A nanobody against an alphaproteobacterial ferredoxin

The nanobody covered a patch of beta strands and neighbouring loops on a ferredoxin from Alphaproteobacteria, a surface mixing aliphatic, polar and charged side chains. All structures and effects on binding came from computational prediction, and none was measured.

Target sequence: MTRLVFIEPSGNRCEIDAADGESVMQAATAKGIAGIDAECGGSCMCATCHCLVVDAVNPLPDMQSAEADTLEFTAHQMHDNSRLTCQLTVTPTMDGTVFQVIGR

Starting nanobody: QVQLVQSGGGLVQAGGSLRLSCAASVRLSDISLMGWYRQAPGKQRELVADIFRNGDLLYADSGKGRFTISRDNAKNTVYLQMNRLKPEDTAVYYCHAVPRGSSSGGAWGQGTQVTVSS

Co-folded model of the target and the binder:
Amino acid sequence: MTRLVFIEPSGNRCEIDAADGESVMQAATAKGIAGIDAECGGSCMCATCHCLVVDAVNPLPDMQSAEADTLEFTAHQMHDNSRLTCQLTVTPTMDGTVFQVIGR
Amino acid sequence: QVQLVQSGGGLVQAGGSLRLSCAASVRLSDISLMGWYRQAPGKQRELVADIFRNGDLLYADSGKGRFTISRDNAKNTVYLQMNRLKPEDTAVYYCHAVPRGSSSGGAWGQGTQVTVSS
């Protein structure tokens, strides 16, 4: 189990224990984190799982071109620390990572 | 624990301006994210603006083009300049901070009432 922290759209902080091997989006939605949607089922076609990486102990995996394209052209606002959480697989190296939920 | 002390706010006529301040008890370099939220009566608290440690800014649509977030690292203070205020901007405004470190809790300021009269 890997501990992840989410800042919901309201500013509320939620800490969850996520199973290794599932996507960050799957872990968040299973725990009821507000503002994260799985409308496209993790296909990287929408930005409803968009989060900003606020703090991370270890570097997250590099963004692939499909993720970057979706953030650039579909997300409401893309930032340097933007990630689509459906494209992030939970691993122990992510323990303590803090995401701010954007949802688009 | 980070403590946040807010100042500013008050009553202003529509079209007016206000500047909110939020002083942190720690250096801003020890904070990953600071920002402003607001809560109008009967509504959920919503993001207004964020400033990240690296200087990146995020603005919610509600204040687009009217609000500016900034910081003064020497004073450990973040500001929200609100211009061309509208009655729908009436809310309690809260400063929020996320300290660096995976085990850090978030911190909230005490809240500041902003009232915009028509």

Numbering runs sequentially along each chain, not by an antibody scheme. Every swap was made in the binder, on the best version so far, called the working design.

1. The first variant had asparagine in place of Ser32 (CDR1), serine in place of Leu58 (CDR2) and glutamate in place of Gly105 (CDR3). The old residues touched target Val54, His79 and, faintly, Arg13, respectively. The combination underperformed in silico. Asn32 hydrogen-bonded to target Asp55 and the Val54 backbone, but Ser58 and Glu105 only grazed the surface. Losing the leucine's packing may have outweighed the new bonds.

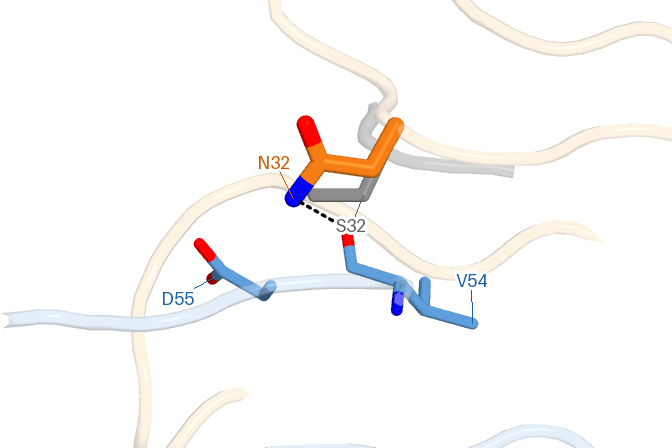
Asparagine in place of Ser32 beside target Val54 and Asp55, with the old side chain gray, the new one orange and target residues blue. In every panel, a dashed line is a polar contact in that particular model; only those that persist from model to model count as bonds in the text.

2. Tyrosine went in place of Gly105, which skimmed target Arg13. The swap was predicted to be neutral and was not kept. The ring hardly engaged Arg13 either, and binder Val98 lost contact with target Val54.

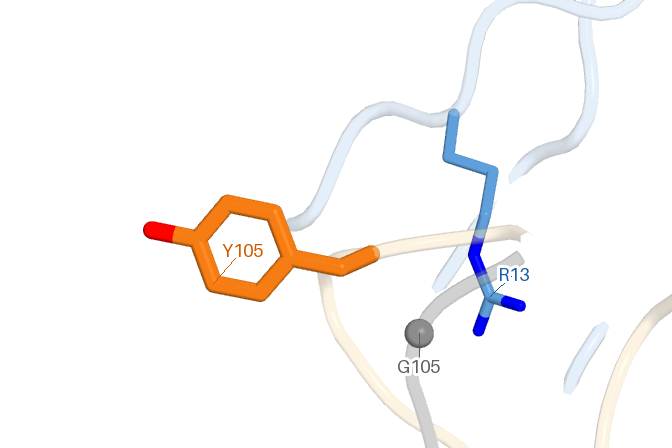
Tyrosine in place of Gly105, with target Arg13.

3. In CDR2, tryptophan was put in place of Phe52, which rested against target Leu52. This was predicted to be deleterious. Tryptophan met the same leucine, suggesting that it added bulk without finding a new partner.

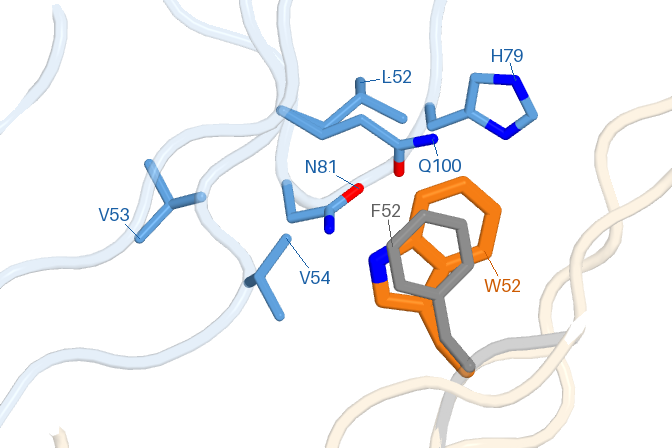
Tryptophan in place of Phe52, near target Leu52, Val54 and Gln100.

4. With threonine in place of Gly105, the light contact with target Arg13 was varied again. The variant merely matched the working design in silico. Threonine stayed just as peripheral, which probably explains why.

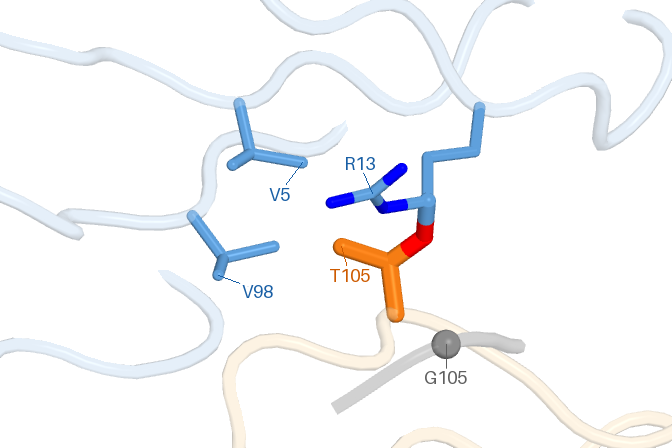
Threonine in place of Gly105, near target Val5, Arg13 and Val98.

5. This variant combined glutamine in place of Phe52, glutamate in place of Asp56 (CDR2) and isoleucine in place of Pro99 (CDR3). Phe52 lay against target Leu52, Asp56 sat near the like-charged target Asp80, and Pro99 had no stable partner. It outperformed the start in silico and became the working design. Gln52 hydrogen-bonded to target Asn81, and Ile99 brushed target Asp55. Glu56, though still near that negative charge, hydrogen-bonded to target His79 and the Asp80 backbone. A better polar fit to this loop may have helped, but no swap was isolated.

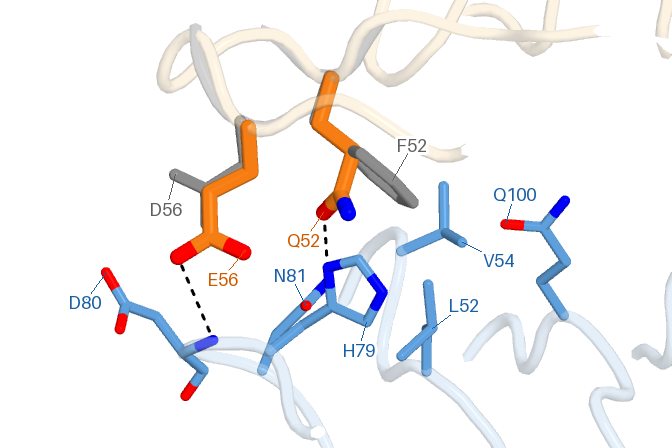
Glutamine in place of Phe52 and glutamate in place of Asp56, near target Leu52, His79, Asp80 and Asn81.

6. Next came tyrosine in place of Leu33 (CDR1) and methionine in place of binder Val98 (CDR3), which then contacted target Val54 and Ile7, respectively. The pair was predicted to be deleterious. Tyr33 spanned both those residues, while Met98 reached target Ile7 and Arg13. Contacts broadened, so they did not explain the decline.

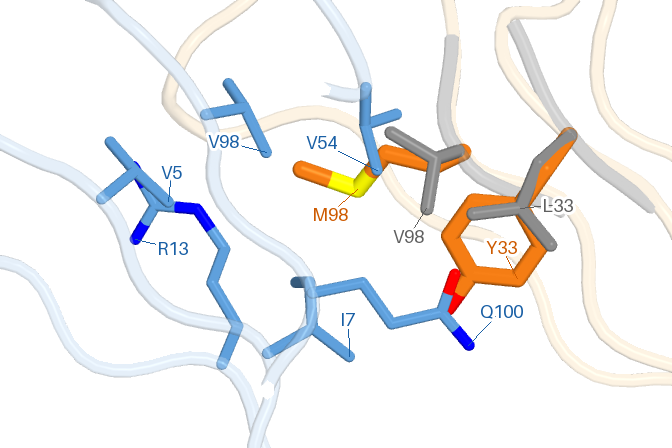
Methionine in place of binder Val98 and tyrosine in place of Leu33, near target Ile7, Arg13 and Val54.

7. Glutamate in place of Gly105, still at the fringe of target Arg13, was now tried alone. It was predicted to be beneficial and was carried forward. Direct contact remained slight, but hydrogen bonds appeared from binder Ser32 to target Asp55 and between the binder's Ser102 backbone and target Arg3. Attraction to the arginine may have helped seat CDR3. In the first variant, the accompanying swaps could have masked such a benefit.

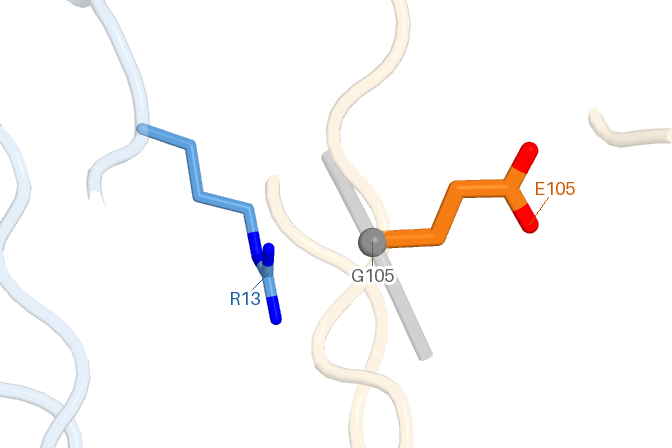
Glutamate in place of Gly105, with target Arg13.

8. Phenylalanine in place of Leu33 was paired with glycine in place of Ser104 (CDR3). The leucine touched target Val54, and the serine's backbone hydrogen-bonded to target Arg13. This variant outperformed the working design in silico and replaced it. Phe33 covered target Ile7, Val54 and Gln100, while Gly104 gave up the bond and lay loosely over the strands. The ring may have filled the nonpolar patch while glycine let CDR3 settle, though their contributions could not be separated.

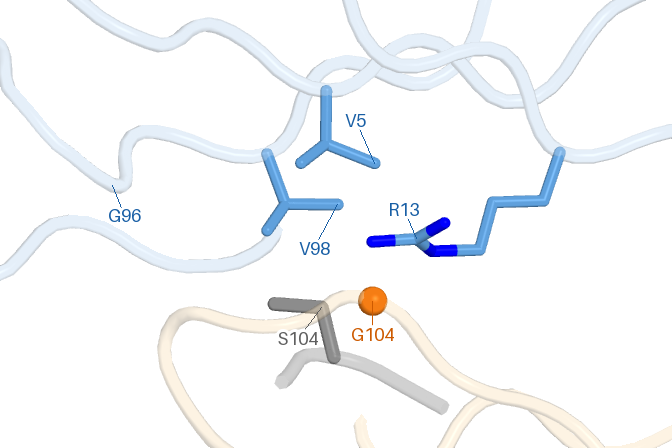
Glycine in place of Ser104, near target Val5, Arg13, Gly96 and Val98.

9. Serine went in place of Gly101 (CDR3), whose backbone hydrogen-bonded to target Asp55. The prediction was neutral, and glycine stayed. The bond survived, presumably because it needed no particular side chain, although binder Ser32 lost its own bond to that aspartate.

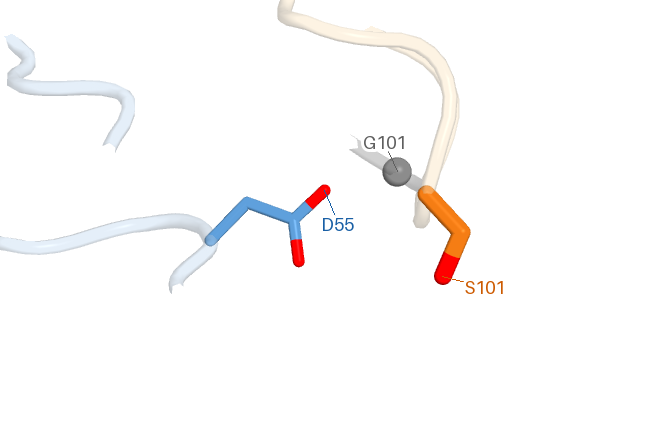
Serine in place of Gly101, with target Asp55.

10. Another variant had serine in place of Glu56, which bonded to target His79 and Asp80, and asparagine in place of Glu105, by now resting on target Arg13. It drew level in silico and was not adopted. Ser56 scarcely reached His79, Asn105 kept the arginine contact, and binder Gln52 regained a bond to target Asn81 that had lapsed in variant 8. Relief of charge repulsion may have offset the lost bonds.

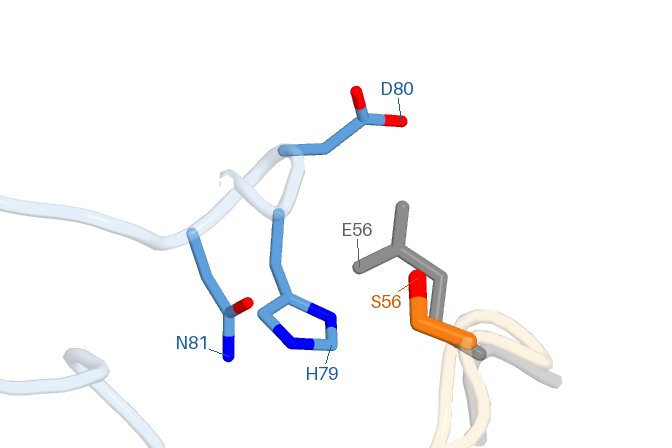
Serine in place of Glu56, near target His79, Asp80 and Asn81.

11. Leucine in place of Phe33, phenylalanine in place of Gln52 and serine in place of Gly104 brought back starting residues. Phe33 covered target Ile7, Val54 and Gln100, Gln52 touched target Leu52 and bonded to Gln100, and Gly104 skimmed the strands. Together the swaps were predicted to be deleterious. Leu33 kept only Val54, Phe52 met Leu52 and Val54, and Ser104 recovered its backbone bond to target Arg13. Binder Asp50 also lost its bond to Gln100, so disengagement from that target residue was a plausible cause.

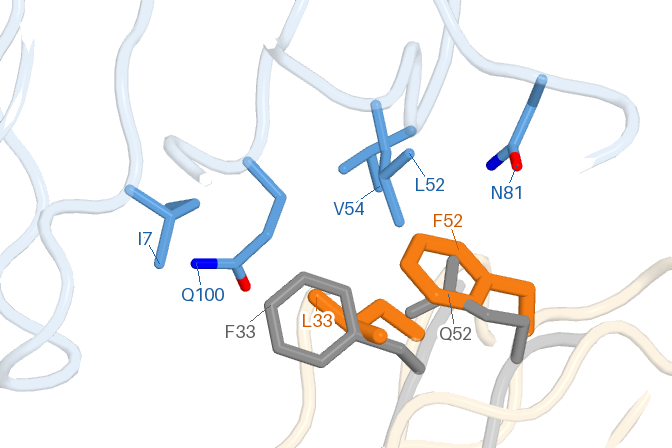
Phenylalanine in place of Gln52 and leucine in place of Phe33, near target Ile7, Leu52, Val54 and Gln100.

12. Phenylalanine was tried in place of Gly101, the backbone partner of target Asp55. It underperformed in silico. The ring found target Val57, but the backbone bond disappeared, as did binder Ser102's contact with target Gly96. Since serine was tolerated, bulk probably displaced the loop.

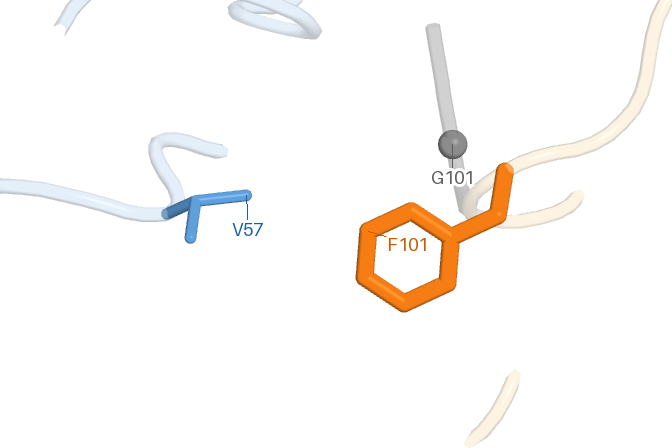
Phenylalanine in place of Gly101 beside target Val57, with the old binder laid onto the new pose.

13. CDR2 received phenylalanine in place of Gln52, threonine in place of Glu56 and serine in place of Leu58. Between them, the old residues engaged target Leu52, His79, Asp80 and Gln100. The set was predicted to be strongly deleterious. The binder could not be placed reliably, leaving its new contacts unknown. Serine at 58 had also featured in variant 1, hinting that the leucine mattered, but it was never swapped alone.

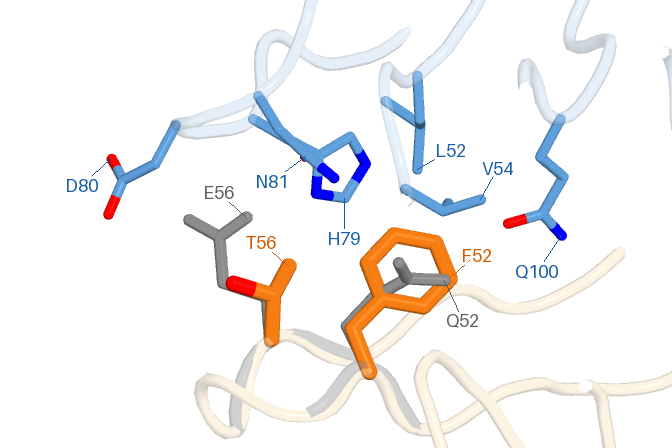
Phenylalanine in place of Gln52 and threonine in place of Glu56, laid onto the earlier pose near target Leu52, His79, Asp80 and Gln100.

14. Leucine went in place of Tyr59 (CDR2), which just reached target Arg104. The swap made no appreciable difference in silico, and tyrosine was retained. Leucine had no lasting contact, consistent with a marginal position.

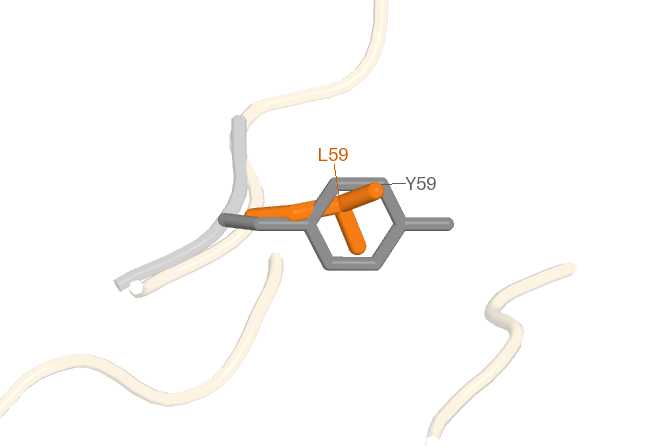
Leucine in place of Tyr59, with no target residue close enough to draw.

15. Lysine was put in place of Glu56, which hydrogen-bonded to target His79 and the backbone of the like-charged Asp80. The variant underperformed by a wide margin in silico. Lys56 formed a salt bridge with Asp80, but the glutamate's bonds vanished, along with binder Asp61's salt bridge to target Arg104 and binder Ser32's bond to target Asp55. As variant 10 had tolerated serine here, lysine may have disturbed the wider interface.

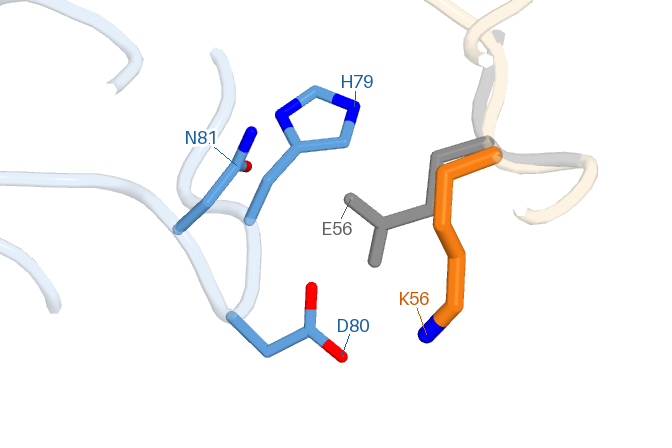
Lysine in place of Glu56, near target His79, Asp80 and Asn81.

16. This variant carried leucine in place of Phe33, glutamate in place of Ser102 (CDR3) and serine in place of Gly104. Phe33 lay across target Ile7, Val54 and Gln100, Ser102 engaged target Arg3 and Gly96, and Gly104 grazed the strands. The combination was predicted to be deleterious. Leu33 reached only Val54, Glu102 kept the backbone bond to Arg3, and Ser104 bonded to target Arg13 while binder Glu105 lost its packing there. As in variant 11, undoing the swaps of variant 8 probably contributed.

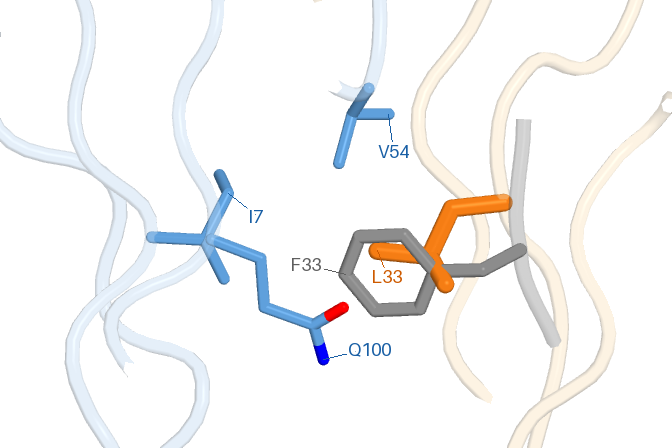
Leucine in place of Phe33, near target Ile7, Val54 and Gln100.

The best design overall was variant 8, which far outperformed the start in silico and had a confidently predicted interface. Its new residues were Phe33, Gln52, Glu56, Ile99, Gly104 and Glu105.

Final nanobody: QVQLVQSGGGLVQAGGSLRLSCAASVRLSDISFMGWYRQAPGKQRELVADIQRNGELLYADSGKGRFTISRDNAKNTVYLQMNRLKPEDTAVYYCHAVIRGSSGEGAWGQGTQVTVSS

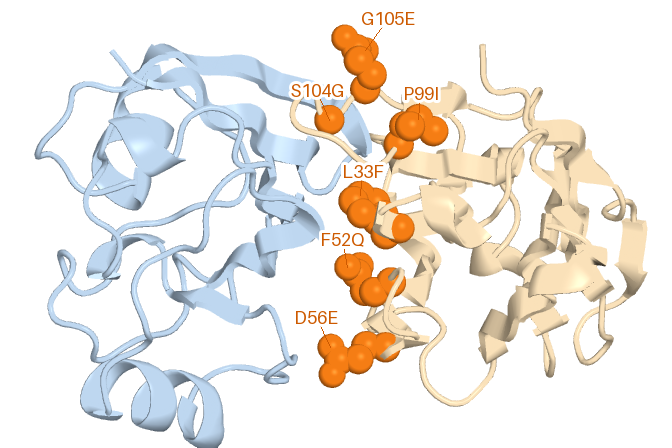
The final complex, with the target pale blue, the binder pale orange and side chains that differ from the start as orange spheres.

On the target's strands, the predictions favored phenylalanine at binder position 33, over target Ile7 and Val54, together with glycine at 104. They also favored a small residue at 101, preserving the backbone bond to target Asp55, and glutamate at 105 near target Arg13. In CDR2, the preferred set was polar Gln52 by target Gln100, Glu56 at target His79 and Asp80, and nonpolar Leu58 against target Leu52 and His79, although most of that evidence came from combined swaps. Neither glutamate appeared essential, since serine at 56 with asparagine at 105 was neutral. Binder framework residues Tyr37, Arg45 and Trp108 met the target's Ser10 to Asn12 stretch and were never varied.

The predictions argued against tryptophan at 52, lysine at 56 and phenylalanine at 101. Less directly, they disfavored serine at 58 and the pairing of tyrosine at 33 with methionine at 98.